# Ranking antibody Fv variants against a DUF4332 protein

The binder covered a largely helical surface, rich in charged and polar side chains, on a DUF4332 domain-containing protein from the Terrabacteria group. Every structure described here, like every gain, loss or tie, was computed rather than measured.

Target sequence: MKRVEARTLRKTGVRTTEKLLKRAGTRSGRRELASATGLPERSILTWVNRADLMRVKGIGEEYSDLLEAAGVETCKELRNRNAQSLLGRMTQINSKKRLVRRLPTEVMVRRWVDHAKELPPAVSH

Starting Fv: VH: QVQLVQSGAEVKKPGASVKVSCKASGYTYTYDGTNWMRQAPGQGLEWMGWIDISDGDTTYADKFQGRVTFTLDTSISTAYMELSRLRSDDTAVYYCARDNPLGPSPFAYWGQGTLVTVSS VL: DVVMTQSPLSLPVTLGQPASISCRSSQSLVVEPTVTLLHWYLQKPGQSPQLLIYLASNRASGVPDRFSGSGSGTDFTLKISRVEAEDVGVYYCMQGKHLPFTFGQGTKLEIK

Modelled complex:
């Protein structure tokens, strides 16, 4: 998210990932926010998906980028993944793209999957 | 059913270039990309590199750096491999392959191969 | 580059008998104790390669359970418990941990 885009979102009262999810977790909310900010609905969805993943303890910006590149955009998708298989995928992607400096351990990925199962749905389409 | 369909066989002279296409159909993956391999007659497989279909980012094996270019036309779900300054030892079957984005199944889907013959 | 060495290069097998193929990597392919980036492919005569085993020991979709993979670190084995006529072809191991990704030389399995 560019600095100008973040500033625009802050003007509407969206200052945190929690507020972004609450405001724009639904399609109607994303359309309203797009109208209010002039930002593309597609960009807002990308940021909402990232915010959703970051609800999981231990997932920050770098790991959310790697998960997205590995085909996991949301907690709904993450909760259904096998940790061993996902780490293998993330390793292959990171060898090509170098999105993170340190790969997560398999234990960390298992904890992410388990935590994602505990979280209520926050994004609808 | 996922399918990768490649362009037809080509005969080239040394010094020329070749461009091989790889069209995906049946299911569109939005993540990961297209890998390119080649197989010289009677020999094993060699990875040439990869292109990310989401942003066009490329990774080339060092051996091919400077001679190979990967490109995309996402409007028709097609990846391209162009190899320049061809030599006789570039004679091979060229394959495209894609991973299964739902798991760690590398090169789960392969094209049928494109024979490129380089002869003077 | 990581060198992948297969043994044997030619494997004649009697129909219905077991077969075993060895693959050795010049570097470790382990990321985690249970994550090893070693994969096996079969190229049947006149066909493109097809995935058999991923992450050293997991069968790809549609692969019969007579195929199994094992090993860790640098030493890997593909086993076929009972060879069938449809198993004829060239078997390749491939490492997916280090760029460039590299394949073994291939093992040609034939029915004698």
């Amino acid at each position: 998210m560019k600095r100008v885009e973040a500033r625009t979102l802050r003007k509407t009262g969206v200052r945190t990932t929690e507020k972004l999810l609450k405001r724009a977790g639904t399609r109607s909310g994303r359309r309203e926010l797009a109208s209010a900010t002039g930002l593309p609905e597609r960009s807002i969805l990308t940021w909402v998906n990232r915010a959703d993943l970051m609800r999981v303890k231990g997932i920050g910006e770098e790991y959310s980028d790697l998960l997205e590149a590995a085909g996991v955009e949301t907690c709904k998708e993450l909760r259904n993944r096998n940790a061993q298989s996902l780490l293998g995928r993330m390793t292959q992607i990171n060898s090509k793209k170098r999105l993170v400096r340190r790969l997560p351990t398999e234990v960390m990925v298992r904890r992410w999957v388990d935590h994602a199962k505990e979280l209520p749905p926050a994004v609808s389409h | 059913q996922v399918q990768l369909v490649q362009s037809g066989a080509e005969v080239k002279k040394p010094g020329a270039s070749v461009k091989v296409s790889c069209k995906a159909s049946g299911y569109t993956y939005t993540y990961d990309g297209t890998n390119w391999m080649r197989q010289a007659p009677g020999q094993g497989l060699e990875w040439m590199g990869w292109i990310d279909i989401s942003d066009g980012d490329t990774t080339y094996a060092d051996k091919f750096q400077g001679r190979v270019t990967f490109t995309l036309d996402t409007s028709i779900s097609t990846a391209y491999m162009e190899l320049s300054r061809l030599r006789s030892d570039d004679t091979a079957v060229y394959y495209c392959a894609r991973d299964n984005p739902l798991g760690p199944s590398p090169f789960a889907y392969w094209g049928q191969g494109t024979l490129v013959t380089v002869s003077s | 580059d990581v060198v992948m060495t297969q043994s044997p290069l030619s494997l004649p097998v009697t129909l219905g008998q077991p077969a075993s193929i060895s693959c050795r990597s010049s570097q470790s392919l382990v990321v985690e104790p249970t994550v090893t980036l070693l994969h096996w492919y079969l190229q049947k005569p006149g066909q493109s390669p097809q995935l058999l085993i991923y992450l050293a020991s997991n069968r790809a979709s549609g692969v019969p359970d007579r195929f199994s993979g094992s090993g860790s670190g640098t030493d890997f084995t593909l086993k076929i418990s009972r060879v069938e006529a449809e198993d004829v072809g060239v078997y390749y191991c491939m490492q997916g941990k280090h760029l460039p990704f590299t394949f073994g030389q291939g093992t040609k399995l034939e029915i004698k």

The prefixes H: and L: mark the binder's heavy and light chains, each numbered sequentially. Unprefixed residues belong to the target.

## Trial 1: H:p.Asp32Phe and H:p.Pro104Ala

Together, H:p.Asp32Phe and H:p.Pro104Ala greatly weakened predicted binding relative to the start. H:Asp32 in CDR-H1 had formed a salt bridge with Arg89, while H:Pro104 in CDR-H3 had rested against Ser85, Gly88 and Arg89. The variant could not be placed reliably, so the lost charge pairing was only a plausible cause.

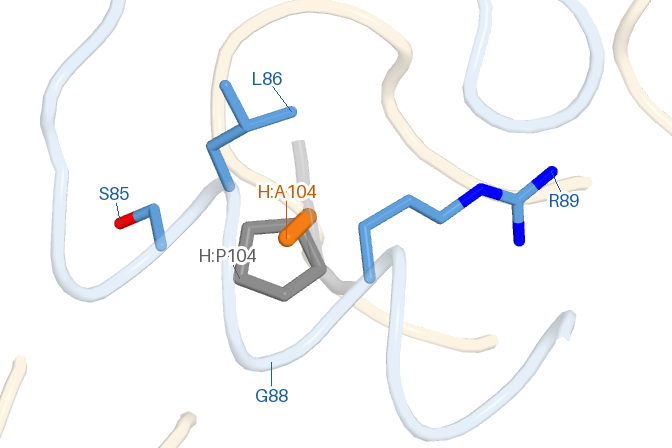
H:p.Pro104Ala beside Ser85, Gly88 and Arg89, with the old side chain gray, the new one orange and target residues blue. These views use one predicted model apiece and draw its polar contacts as dashes; the text counts only contacts that most of the models share.

## Trial 2: H:p.Asp32Glu and L:p.Thr34Lys

Summary for H:p.Asp32Glu with L:p.Thr34Lys: a large predicted setback. Glutamate kept the charge facing Arg89 but lengthened the side chain, and lysine replaced a CDR-L1 threonine that had hydrogen-bonded to Glu106. No dependable structure emerged to show which mattered.

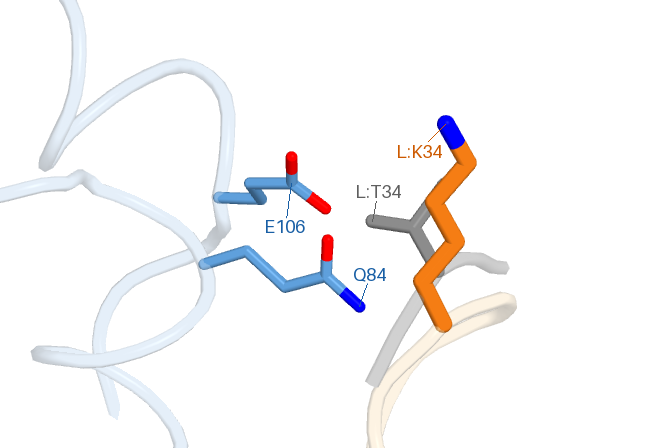
L:p.Thr34Lys with Gln84 and Glu106.

## Trial 3: L:p.Leu55Tyr and L:p.Phe101Leu

The mutant carrying L:p.Leu55Tyr and L:p.Phe101Leu was classified as strongly affinity-reducing in the prediction. L:Leu55 in CDR-L2 had only grazed Gln84 and Ser85, whereas L:Phe101 in CDR-L3 had packed against Lys96. Crowding by tyrosine or poorer packing by leucine was conceivable, but the new geometry was uncertain.

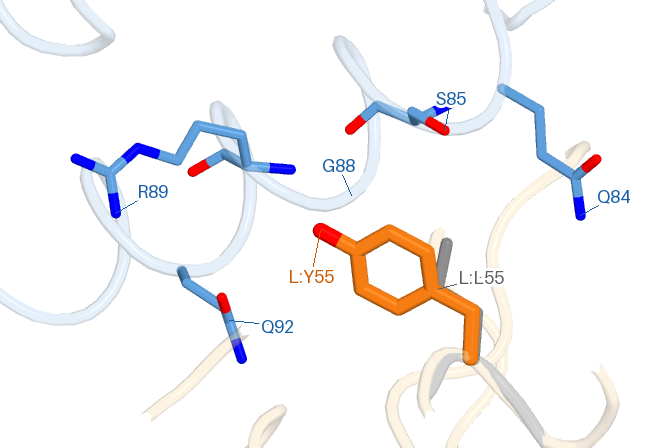
L:p.Leu55Tyr overlaid on the earlier design's pose, with Gln84, Ser85 and Arg89.

## Trial 4: H:p.Trp50Met and L:p.Leu99Asn

The computed binding outlook for H:p.Trp50Met with L:p.Leu99Asn was negative. H:Trp50 in CDR-H2 had lain against Lys96 and Lys97, and L:Leu99 in CDR-L3 had brushed Ser95 and Lys96. A broad ring may support lysine's hydrocarbon stem better than methionine does, although no trustworthy pose was available to check this.

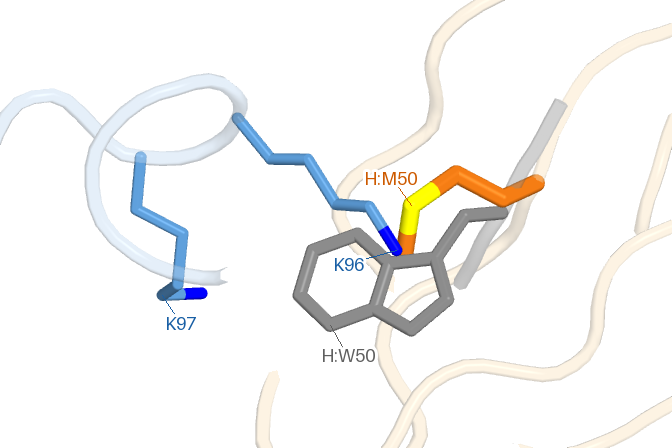
H:p.Trp50Met with Lys96 and Lys97.

## Trial 5: H:p.Pro104Ser

Given H:p.Pro104Ser, the binder was expected to bind the target far better. Serine kept proline's packing against Ser85 and Arg89, though not Gly88, and added hydrogen bonds to Arg81 and the Ser85 backbone. Elsewhere, L:Leu55 settled against Ser85 and L:Leu99 against Lys96. A small hydroxyl side chain apparently suited this polar spot, and the variant became the running best.

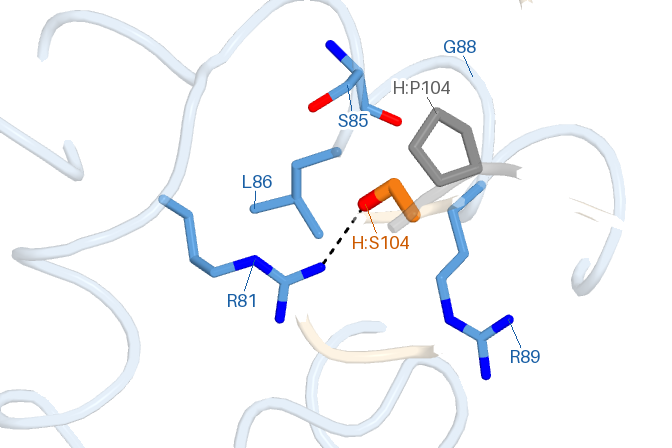
H:p.Pro104Ser with Arg81, Ser85 and Arg89.

## Trial 6: H:p.Asp52Trp and L:p.Thr34Arg

In predicted binding, H:p.Asp52Trp with L:p.Thr34Arg made the binder far inferior to the running best. In CDR-H2, tryptophan traded a salt bridge with Lys97 for packing against Ala69, Ile93 and Lys97. L:Arg34 kept its backbone hydrogen bond to Gln84 and formed a salt bridge with Glu106, but lay near the similarly charged Arg110. Gln92 also exchanged light-chain contacts for a hydrogen bond with H:Asp99. The lost acid, the repulsion or both may have outweighed the new contacts.

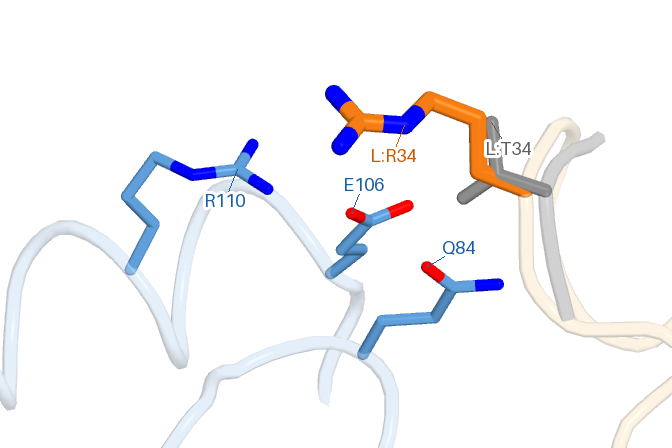
L:p.Thr34Arg with Gln84, Glu106 and Arg110.

## Trial 7: H:p.Asn35Trp and L:p.Thr34Ser

Combining H:p.Asn35Trp and L:p.Thr34Ser sharply weakened modelled binding. H:Asn35 in CDR-H1 had scarcely reached Lys96, while L:Thr34 had hydrogen-bonded to Gln84 and Glu106. Since serine retained a hydroxyl, tryptophan's bulk seemed the likelier problem, but the complex was too uncertain to tell.

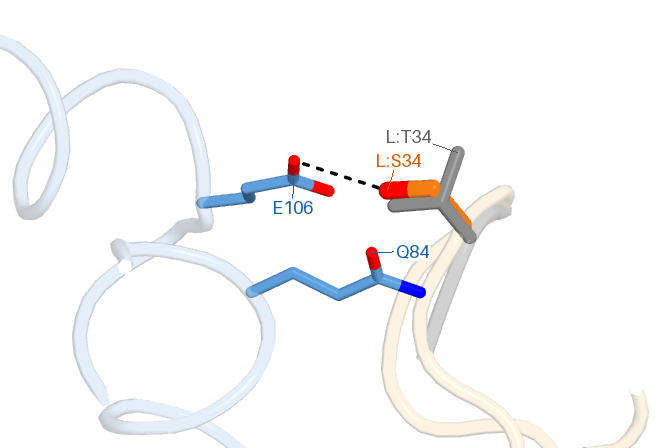
L:p.Thr34Ser with Gln84 and Glu106.

## Trial 8: H:p.Asp52Pro and H:p.Ser104Phe

Summary for H:p.Asp52Pro with H:p.Ser104Phe: a major computed setback. H:Pro52 made no lasting target contact, and Lys97 lost its salt bridges to H:Asp52 and H:Asp57. H:Phe104 lay against Gly88, Arg89 and Gln92 without serine's hydrogen bonds, and L:Leu55 no longer packed against Ser85. Nonpolar contact seemingly could not replace the polar pairings.

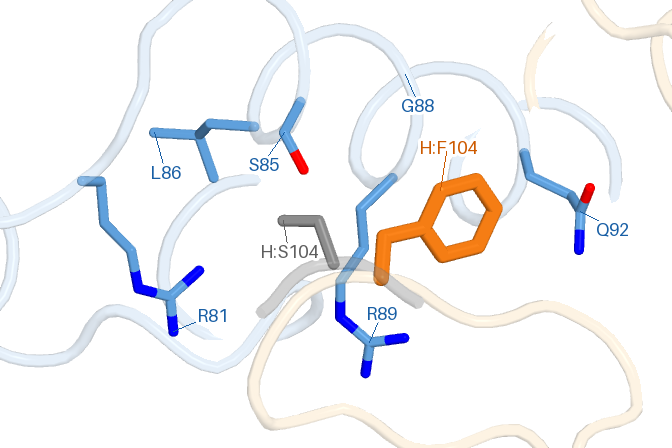
H:p.Ser104Phe with Arg81, Ser85, Gly88, Arg89 and Gln92.

## Trial 9: H:p.Asn35Gln and H:p.Pro101Asp

The prediction classed the mutant with H:p.Asn35Gln and H:p.Pro101Asp as strongly affinity-reducing. H:Asn35 had been marginal to Lys96, but H:Pro101 in CDR-H3 had packed against Arg89 and hydrogen-bonded through its backbone to Arg81. Removing proline may have loosened the loop, though no reliable arrangement was obtained.

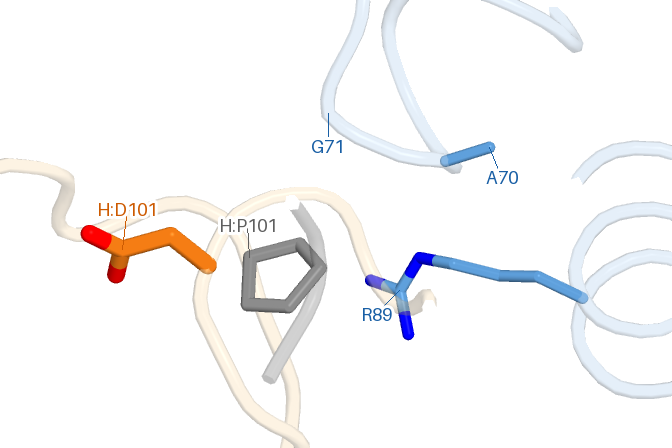
H:p.Pro101Asp overlaid on the earlier design's pose, with Ala70, Gly71 and Arg89.

## Trial 10: H:p.Tyr31His and L:p.Glu32Ser

The predicted binding outlook for H:p.Tyr31His with L:p.Glu32Ser was positive. In CDR-H1, tyrosine had hydrogen-bonded to Glu68 and packed against Glu68, Ala69 and Glu73; histidine stayed against both glutamates and bonded to Glu73. In CDR-L1, serine exchanged glutamate's packing against Leu87 and Thr105 for a hydrogen bond to Glu106, while L:Thr34 lost its backbone bond to Gln84. Removing an acid near Glu106 may have helped, but neither mutation was tested alone. Both were carried forward.

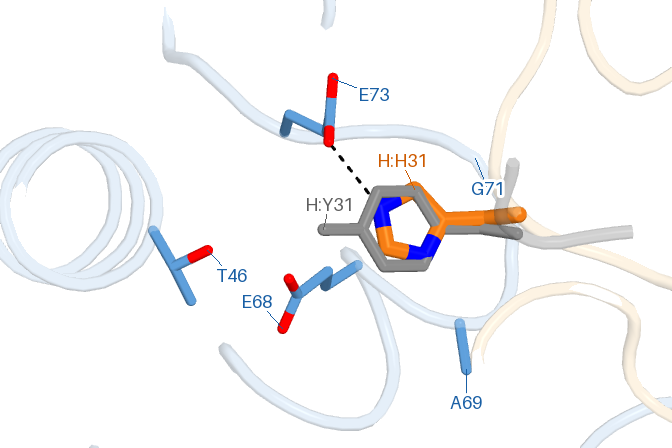
H:p.Tyr31His with Glu68, Ala69 and Glu73.

## Trial 11: H:p.Asp32Glu and H:p.Thr59Phe

Given H:p.Asp32Glu and H:p.Thr59Phe, the binder was expected to bind worse. The salt bridge from H:Asp32 to Arg89 dwindled to a glancing contact. In CDR-H2, H:Thr59 had packed against Lys96 and hydrogen-bonded to its backbone, whereas phenylalanine hardly touched it. The acid's length and threonine's hydroxyl may both have mattered.

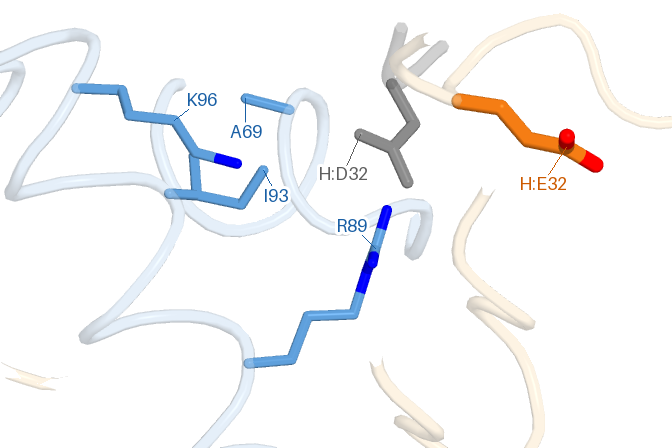
H:p.Asp32Glu with Ala69, Arg89, Ile93 and Lys96.

## Trial 12: H:p.Trp50Val and L:p.Phe101Glu

In modelled binding, H:p.Trp50Val with L:p.Phe101Glu left the binder inferior to the running best. Valine still reached Lys96 but not Lys97, and L:Glu101 replaced ring packing with a salt bridge to Lys96. H:His31 gained a backbone hydrogen bond to Arg89, but H:Thr59 lost its bond to Lys96, and L:Leu37 and L:His39 released Gln92. The gains apparently did not cover the losses.

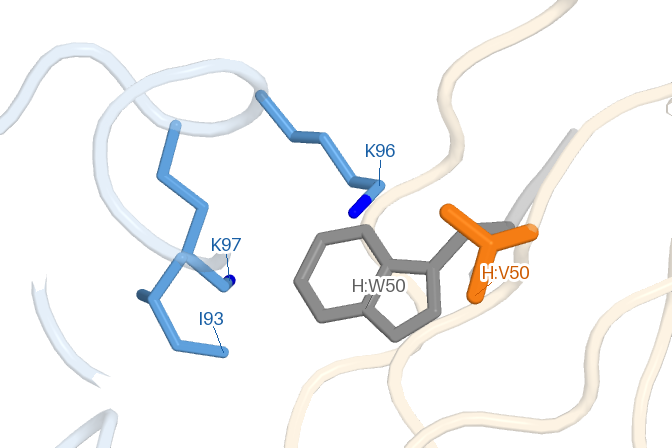
H:p.Trp50Val with Ile93, Lys96 and Lys97.

## Trial 13: H:p.Asn100Asp and H:p.Gly103Arg

Together, H:p.Asn100Asp and H:p.Gly103Arg improved predicted binding. In CDR-H3, H:Asp100 had no persistent target contact and H:Arg103 merely skimmed Ser85, just like the residues they replaced. The contacts did not explain the gain. Both mutations joined the running best.

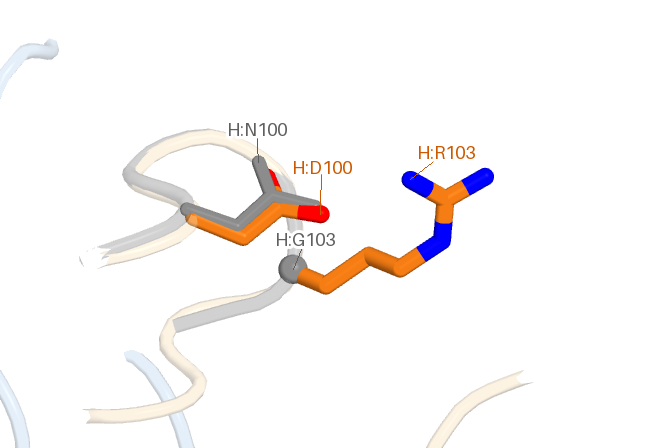
H:p.Gly103Arg and H:p.Asn100Asp, with no target residue near enough to draw.

## Trial 14: L:p.Gly96His and L:p.Phe101Asp

Summary for L:p.Gly96His with L:p.Phe101Asp: a roughly neutral change in predicted binding. In CDR-L3, histidine packed against and hydrogen-bonded to Gln92, which glycine had only grazed. Aspartate traded packing against Gln92 and Lys96 for a salt bridge with Lys96. H:Trp47 gained contact with Lys96 and H:Asp99 with Gln92, but L:Leu37 and L:His39 lost Gln92, and L:Leu99 lost Ser95. These shifts seemed to cancel, and the running best was retained.

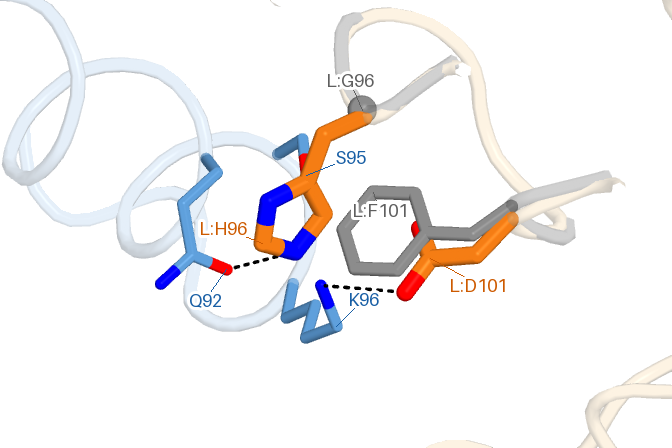
L:p.Phe101Asp and L:p.Gly96His with Gln92, Ser95 and Lys96.

## The final design and the target's preferences

The best design overall carried H:p.Tyr31His, H:p.Asn100Asp, H:p.Gly103Arg, H:p.Pro104Ser and L:p.Glu32Ser. It was predicted to bind far better than the start, with a confidently modelled interface.

Final Fv: VH: QVQLVQSGAEVKKPGASVKVSCKASGYTYTHDGTNWMRQAPGQGLEWMGWIDISDGDTTYADKFQGRVTFTLDTSISTAYMELSRLRSDDTAVYYCARDDPLRSSPFAYWGQGTLVTVSS VL: DVVMTQSPLSLPVTLGQPASISCRSSQSLVVSPTVTLLHWYLQKPGQSPQLLIYLASNRASGVPDRFSGSGSGTDFTLKISRVEAEDVGVYYCMQGKHLPFTFGQGTKLEIK

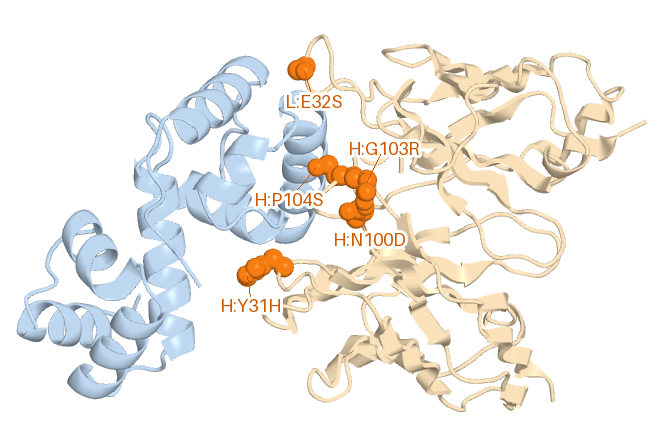
The whole final complex, with the target pale blue, the binder pale orange and side chains differing from the start as orange spheres.

The predictions favored short acids facing the target's basic residues: H:Asp32 and H:Asp99 at Arg89, and H:Asp52, H:Asp55 and H:Asp57 at Lys97. Around Lys96 they favored the broad ring of H:Trp50 and the hydroxyl of H:Thr59, while L:Phe101 could give way to aspartate when accompanied by L:His96.

Polar side chains were preferred at H:Ser104 against Arg81, the only individually isolated gain, at L:Ser32 and L:Thr34 against Glu106, and at H:His31 against Glu73. L:Val31, L:Val35 and L:Leu37 supplied nonpolar packing along the helix. The pair H:Asp100 and H:Arg103 was favored despite making little contact.

The changes to avoid, all inferred from paired mutations, were removing or lengthening the salt-bridging aspartates, shrinking H:Trp50, replacing H:Pro101, enlarging H:Asn35 or H:Ser104, and putting a positive charge in place of L:Thr34.